# Mutating a minibinder against a Niabella peptidyl-prolyl cis-trans isomerase

Target, peptidyl-prolyl cis-trans isomerase from Niabella: MFYEIVNAGTGAAPTGSSTLTVKYIAYYMNGSPYDSTYAAYPDGVTTPPLNQLIPGWQQGLPKIKEGGQIRLIIPSSLAYGCNPNGGVLANQPLYFNIQLVKVGN

Starting minibinder: GIVLNITLNSDYSLDVESDEDVEVEYILNDDGSVKISLFYEDEEKGKFVGFSFDGYAEDKEEDIKFFEEIVDSFIELIQ

Structure prediction before any mutation:
Amino acid sequence: MFYEIVNAGTGAAPTGSSTLTVKYIAYYMNGSPYDSTYAAYPDGVTTPPLNQLIPGWQQGLPKIKEGGQIRLIIPSSLAYGCNPNGGVLANQPLYFNIQLVKVGN
Amino acid sequence: GIVLNITLNSDYSLDVESDEDVEVEYILNDDGSVKISLFYEDEEKGKFVGFSFDGYAEDKEEDIKFFEEIVDSFIELIQ
């Protein structure tokens, strides 16, 4: 997977058991956004624990701390893979821009 | 359709054959830094789509195969 640390952050480091508050944009490989937290959730969304999220997020988010921002390009093997329940995202690489607003421990 | 043929060499270099309306860049350095650019412009349809990415490869060997997946997804979306 590819990653870019936009800001490393200075707060708590996420662990597998951490719940997270994130702001993100997801893009198709043509650069078009298809999902975003910004309009509907200006303060971000709180996730389940990190170990329940897609493997690409589990590998990517620990590279930054609370207050950080990371961009990830995630192979389908670290996202929904060939799982038919992934819908249009099955067998697709994913591209995220993620702000890590809060690390809940 | 749109012509984009890539060959990833064993030295991690990229050979590209593409239409002039398609821009492809993939540079993977020894330190793991990577630069990716994929753009398509169809002036007749007013389409300009793509992205650029400047970051790091987590696994140089696997990430070469992964770039092929990115390109395949990009081509599917612009056709």

All structures and binding outcomes here are computed predictions, and none has been measured at the bench.

## G to E at position 55, F to M at position 66

The binder's loop residue G55 only grazes target Y3 and E4, while its helical F66 rests against M1, F2, I73, I74, P75 and P93. Changing both is predicted to impair binding severely. No reliable pose emerges, so we cannot apportion blame, and the starting design remains the parent sequence.

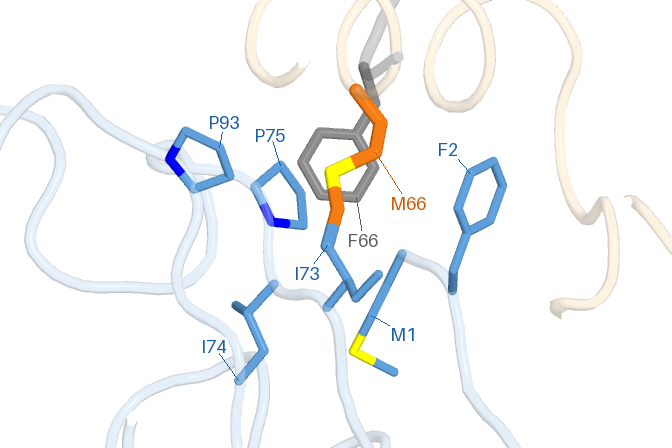
F to M at position 66 near target M1, F2, I73, I74, P75 and P93, with the old side chain gray, the new orange and the target blue. Dashes in these pictures mark polar contacts in a single prediction; the text follows the consensus of the predictions, so the two can differ.

## E to I at position 23, E to K at position 68

Neither the binder's strand residue E23 nor its helical E68 keeps contact with the target. This design outperforms the parent sequence in silico and replaces it, so both mutations carry forward. The new residues also stay off the target, but binder Y26 now meets target F2. The effect may be indirect, since isoleucine suits strands and both mutations reduce the binder's negative charge.

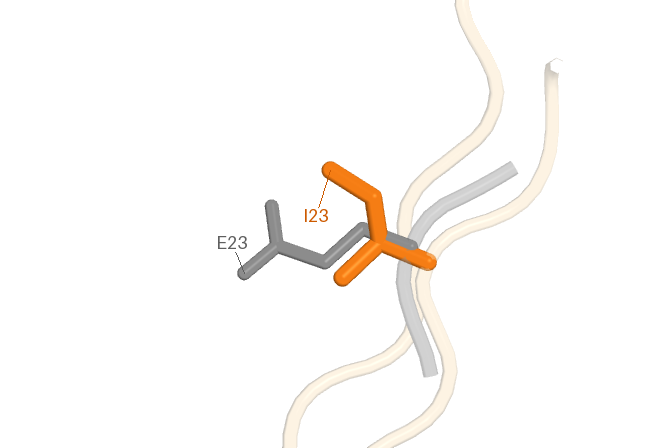
E to I at position 23, with no target residue close enough to draw.

## V to P at position 34, F to M at position 74

The binder's V34 leans on target F2 from a strand, and its helical F74 covers M29 and N30. The double mutant is a far poorer predicted binder. Proline loses F2, and methionine keeps only M29. Lacking an amide hydrogen, proline may also disrupt the sheet, though either mutation could contribute.

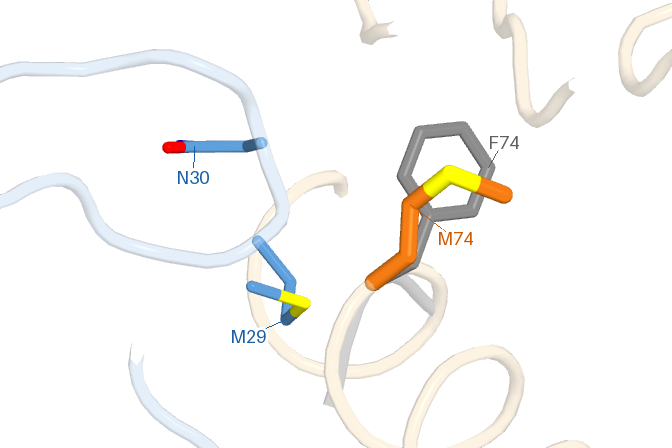
F to M at position 74 beside target M29 and N30.

## F to M at position 66, F to L at position 74

Here aliphatic side chains replace two binder rings, F66 on the target patch around F2 and P75, and F74 on M29 and N30. The design is predicted to bind worse. Leucine retains both partners, but methionine gives up target M1 and P93, and a new hydrogen bond from binder E76 to target Q92 does not compensate. Thinner coverage at 66 is a plausible cause, although it is not isolated.

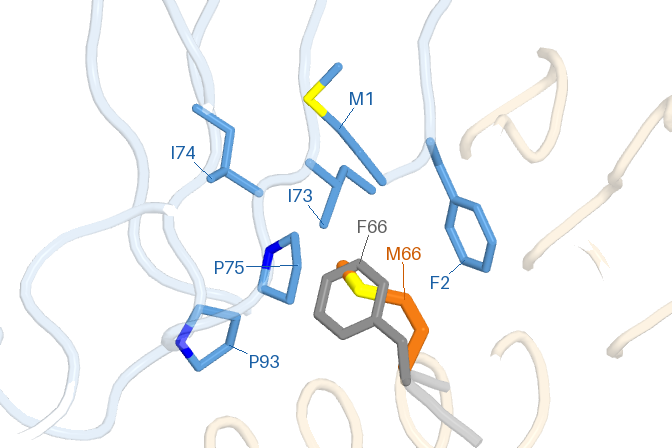
F to M at position 66 with target M1, F2, I73, I74, P75 and P93.

## F to W at position 66

A larger ring now replaces binder F66, which reaches from target M1 and F2 across to P93. Predicted binding is essentially unchanged, and the parent sequence stays. Tryptophan keeps the old partners except P93, which binder I70 picks up. The patch apparently accommodates either large, mostly nonpolar ring.

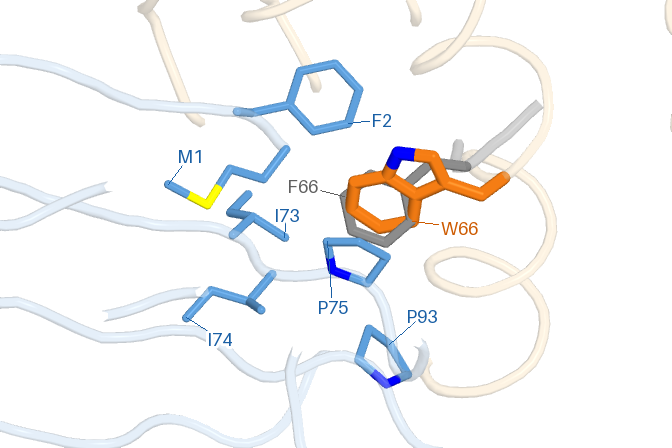
F to W at position 66 with target M1, F2, I73, I74, P75 and P93.

## F to V at position 53

From its strand, binder F53 touches target F2, Y3, E4, R71, I73 and Y95. With valine, the design underperforms in silico. Only I73 and Y95 remain in reach, and the backbone hydrogen bond from binder G50 to target N30 disappears. Valine is probably too short to fill this site.

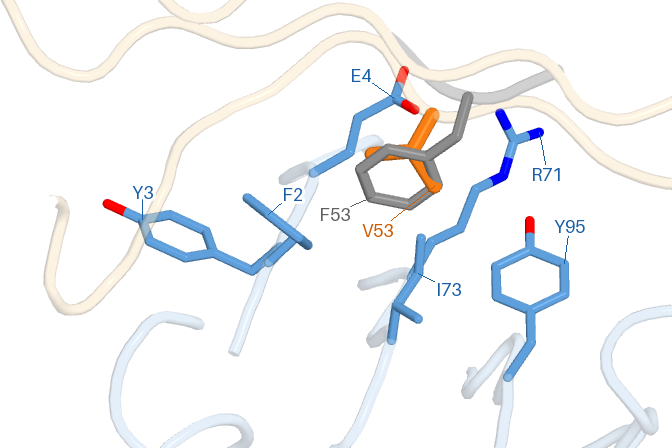
F to V at position 53 among target F2, Y3, E4, R71, I73 and Y95.

## E to R at position 58

The binder's loop residue E58 pairs its backbone with target M1, lies against M1, Y3 and K63, and forms a salt bridge with that lysine. Reversing the charge is predicted to impair binding. Arginine keeps the backbone bond and adds a hydrogen bond to target Q59, but places a positive charge near K63, likely trading attraction for repulsion.

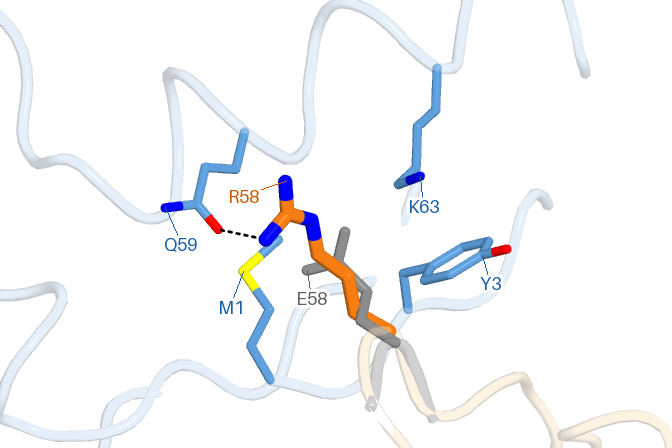
E to R at position 58 near target M1, Y3, Q59 and K63.

## D to G at position 54, E to D at position 69

Binder D54 merely brushes target E4, whereas the helical E69 hydrogen-bonds to the backbone and side chain of target S76 and touches P93. The result is a poorer predicted binder. Aspartate, one methylene shorter, loses the S76 bonds and scarcely reaches P93. That may explain the decline, but glycine could also loosen the strand at 54.

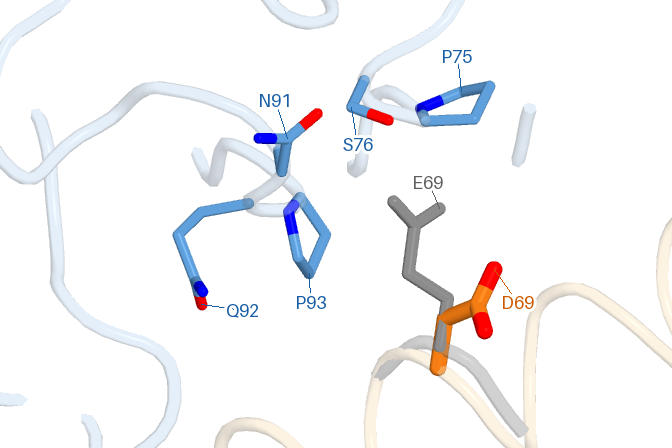
E to D at position 69 near target P75, S76, N91, Q92 and P93.

## F to Q at position 53

This mutation puts a polar amide in place of the binder ring that spans target F2, Y3, E4, R71, I73 and Y95. The design is predicted to bind much worse. Glutamine hydrogen-bonds to Y95 and touches I73 but loses the rest, and binder D54 now sits near the like-charged target E4. A hydrogen bond seems a poor substitute for broad nonpolar packing.

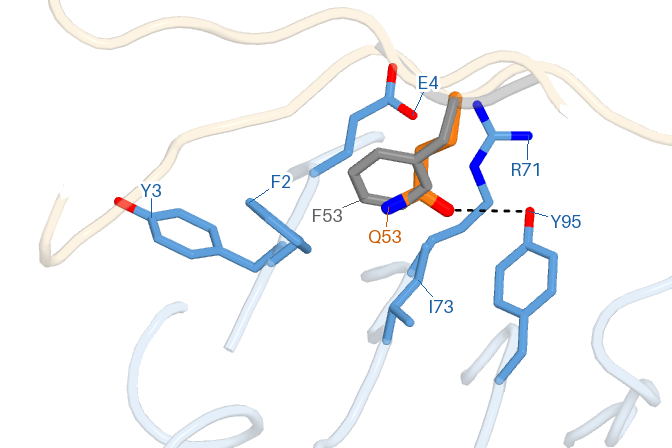
Target F2, Y3, E4, R71, I73 and Y95 around F to Q at position 53.

## E to Y at position 58

Binder E58, the salt-bridge partner of target K63, becomes aromatic. The design underperforms the parent sequence in silico. Tyrosine keeps the backbone bond and contacts target M1, Y3, Q59 and K63, while binder Y26 leaves F2. Extra packing apparently cannot replace the charge pair.

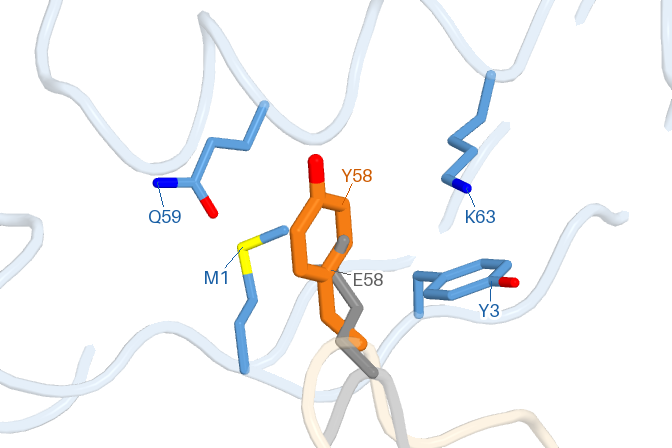
E to Y at position 58 near target M1, Y3, Q59 and K63.

## E to N at position 58, F to Y at position 66

These mutations neutralize the binder's acid facing target K63 and add a hydroxyl to its ring on the F2 and P75 patch. Together they are predicted to impair binding. Asparagine hydrogen-bonds to target Q59 and K63 without a salt bridge, and tyrosine retains only P75. Both losses could matter. Since tryptophan is tolerated at 66, tyrosine's difficulty may be hydroxyl placement more than bulk.

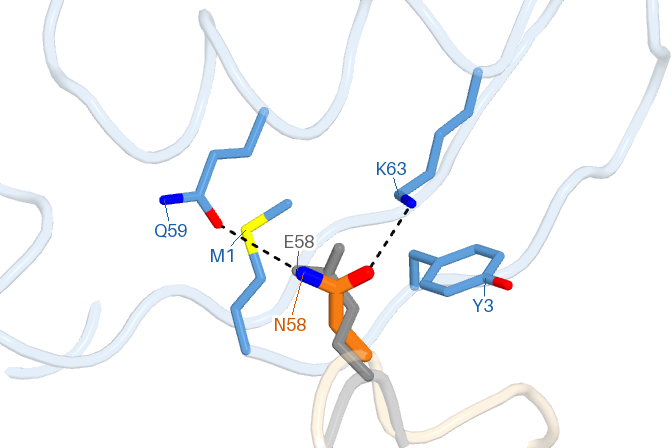
E to N at position 58 near target M1, Y3, Q59 and K63.

## Y to P at position 56, F to Y at position 74

The binder's loop residue Y56 lies against target Y3 and shares a backbone hydrogen bond with it, while F74 covers M29 and N30. This design underperforms badly in silico. Without a trustworthy pose, there are no contacts to interpret. Proline could disturb the backbone pairing, but the hydroxyl at 74 may contribute too.

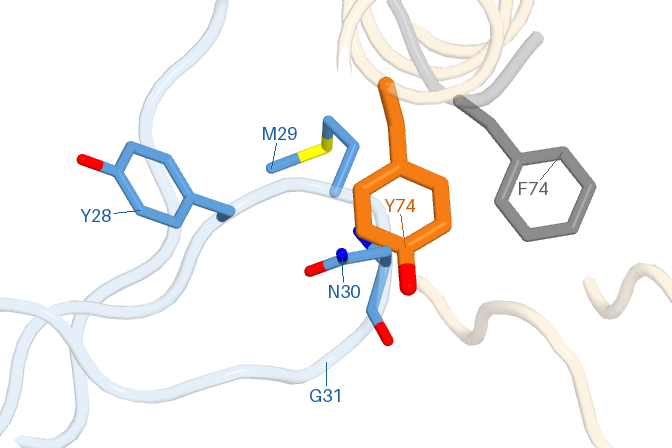
F to Y at position 74 near target Y28, M29, N30 and G31, with the variant superposed on the earlier design's pose.

## I to H at position 70, L to I at position 77

On the binder's helix, I70 contacts target F2, M29 and I73, and L77 contacts Y28, M29 and N30. Predicted binding is far worse for this pair. Histidine touches only P93, isoleucine shifts to M29 and G31, and the bond from binder G50 to target N30 is lost. A polar ring on a greasy surface and a beta-branched residue in a helix could each unsettle the fit.

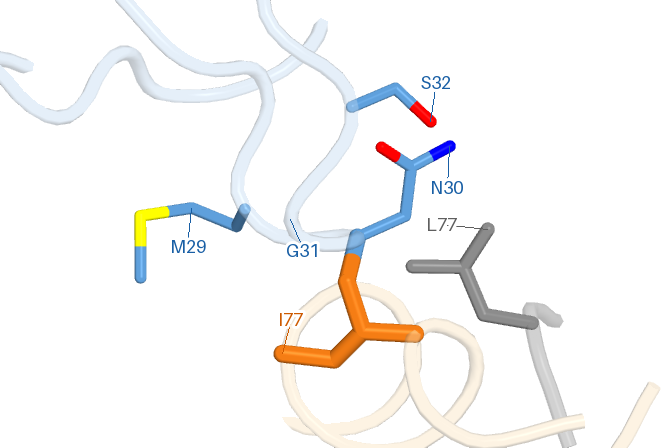
L to I at position 77 near target M29, N30, G31 and S32, with the old binder superposed on the new pose.

## S to L at position 73, E to L at position 76

The binder's helical S73 sits against target M29 and P93 and hydrogen-bonds to Q92, which binder E76 hardly reaches. With two leucines, the design is a much poorer predicted binder. Binder L73 keeps the packing but loses the hydrogen bond, and L76 makes no lasting contact. Binder I70 also leaves target I73, suggesting that added bulk displaces the helix.

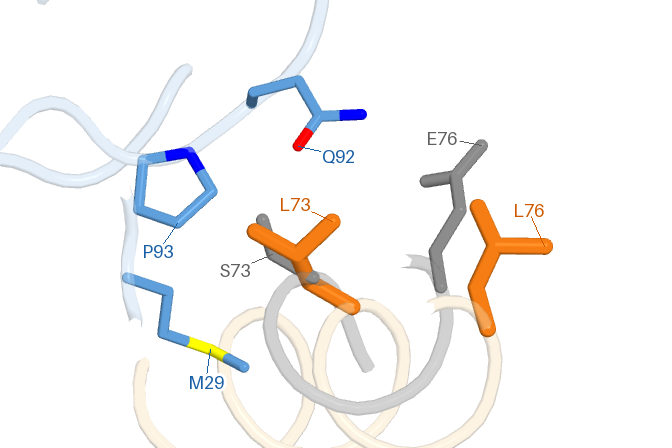
S to L at position 73 and E to L at position 76 near target M29, Q92 and P93.

## F to Y at position 53

Just a hydroxyl is added to binder F53, whose ring lies among target F2, Y3, E4, R71, I73 and Y95. The mutation is predicted to impair binding greatly. Tyrosine keeps much of the packing and hydrogen-bonds to the backbone of Y3 and E4, while binder F51 loses target I73. These contacts do not explain so large a drop, though burying a hydroxyl may be costly.

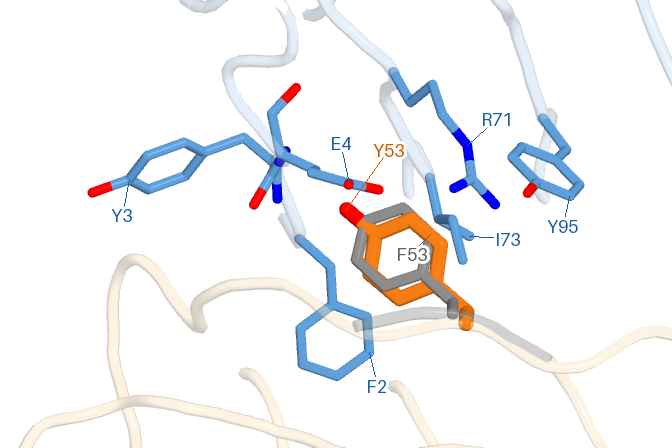
F to Y at position 53 among target F2, Y3, E4, R71, I73 and Y95.

## G to E at position 50, E to V at position 58

Binder G50 pairs its backbone with target N30, and binder E58 bridges to K63. The design is predicted to bind worse than the parent sequence. Glutamate at 50 loses the backbone bond, and valine keeps M1 and Y3 but not K63. Either loss could count, and the missing salt bridge is common to every replacement at 58.

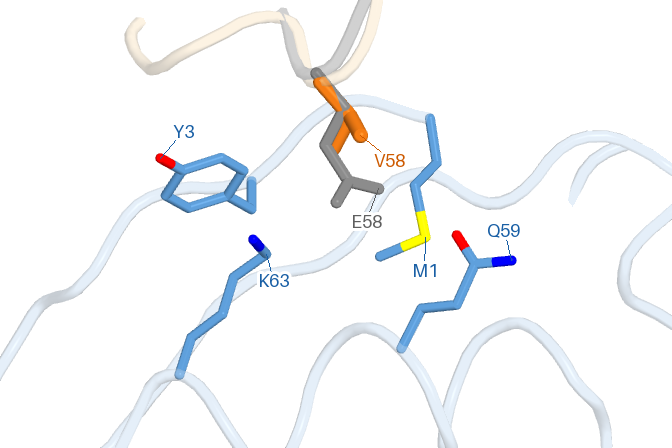
E to V at position 58 near target M1, Y3, Q59 and K63.

## L to V at position 14

L14 lies in the binder's second strand, without steady target contact. The valine design outperforms the parent sequence in silico and takes its place. Valine makes no steady contact either, so the interface offers no explanation. Its preference for strands may help the binder's own fold.

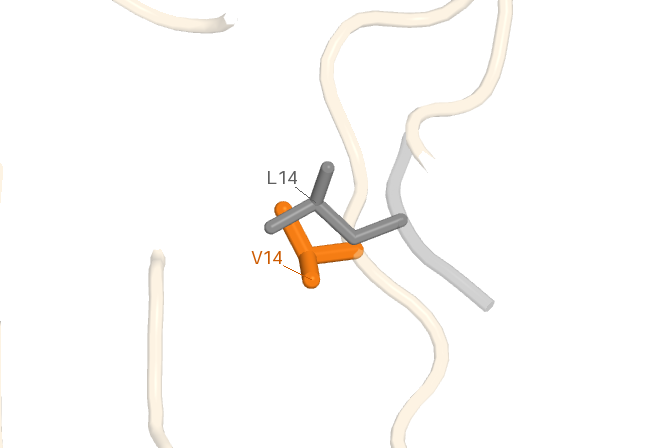
L to V at position 14, with no target residue near enough to show.

## The final design

The best design carries L to V at position 14, E to I at position 23 and E to K at position 68. It is predicted to bind far better than the start, with a confidently modelled interface.

Final sequence: GIVLNITLNSDYSVDVESDEDVIVEYILNDDGSVKISLFYEDEEKGKFVGFSFDGYAEDKEEDIKFFKEIVDSFIELIQ

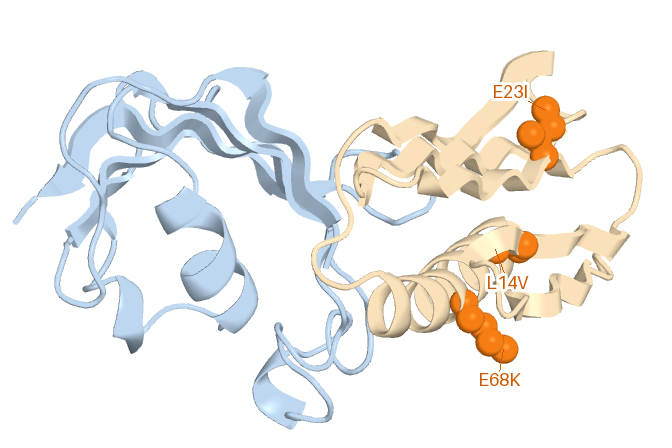
The final complex, with the target pale blue, the binder pale orange and side chains that differ from the start as orange spheres.

## What this target wants

The predictions favor broad nonpolar coverage of target F2, M29, I73, P75, P93 and Y95. On the binder, that means phenylalanine at 53 and phenylalanine or tryptophan at 66, supported by Y26, V34, I36, F51, I70, F74 and L77. Around this core they favor glutamate at 58, opposite target K63. Evidence from paired mutations also supports keeping E69 for target S76, the small polar S73 for Q92, and the backbone bonds from G50 and Y56 to target N30 and Y3.

The predictions argue against shrinking the ring at 53, adding polarity to it or removing the charge at 58. Less certainly, they disfavor proline at 34 or 56, histidine at 70 and bulk at 73. Every predicted gain comes from positions outside the contact surface, so the favored approach is to preserve this interface and tune the scaffold behind it.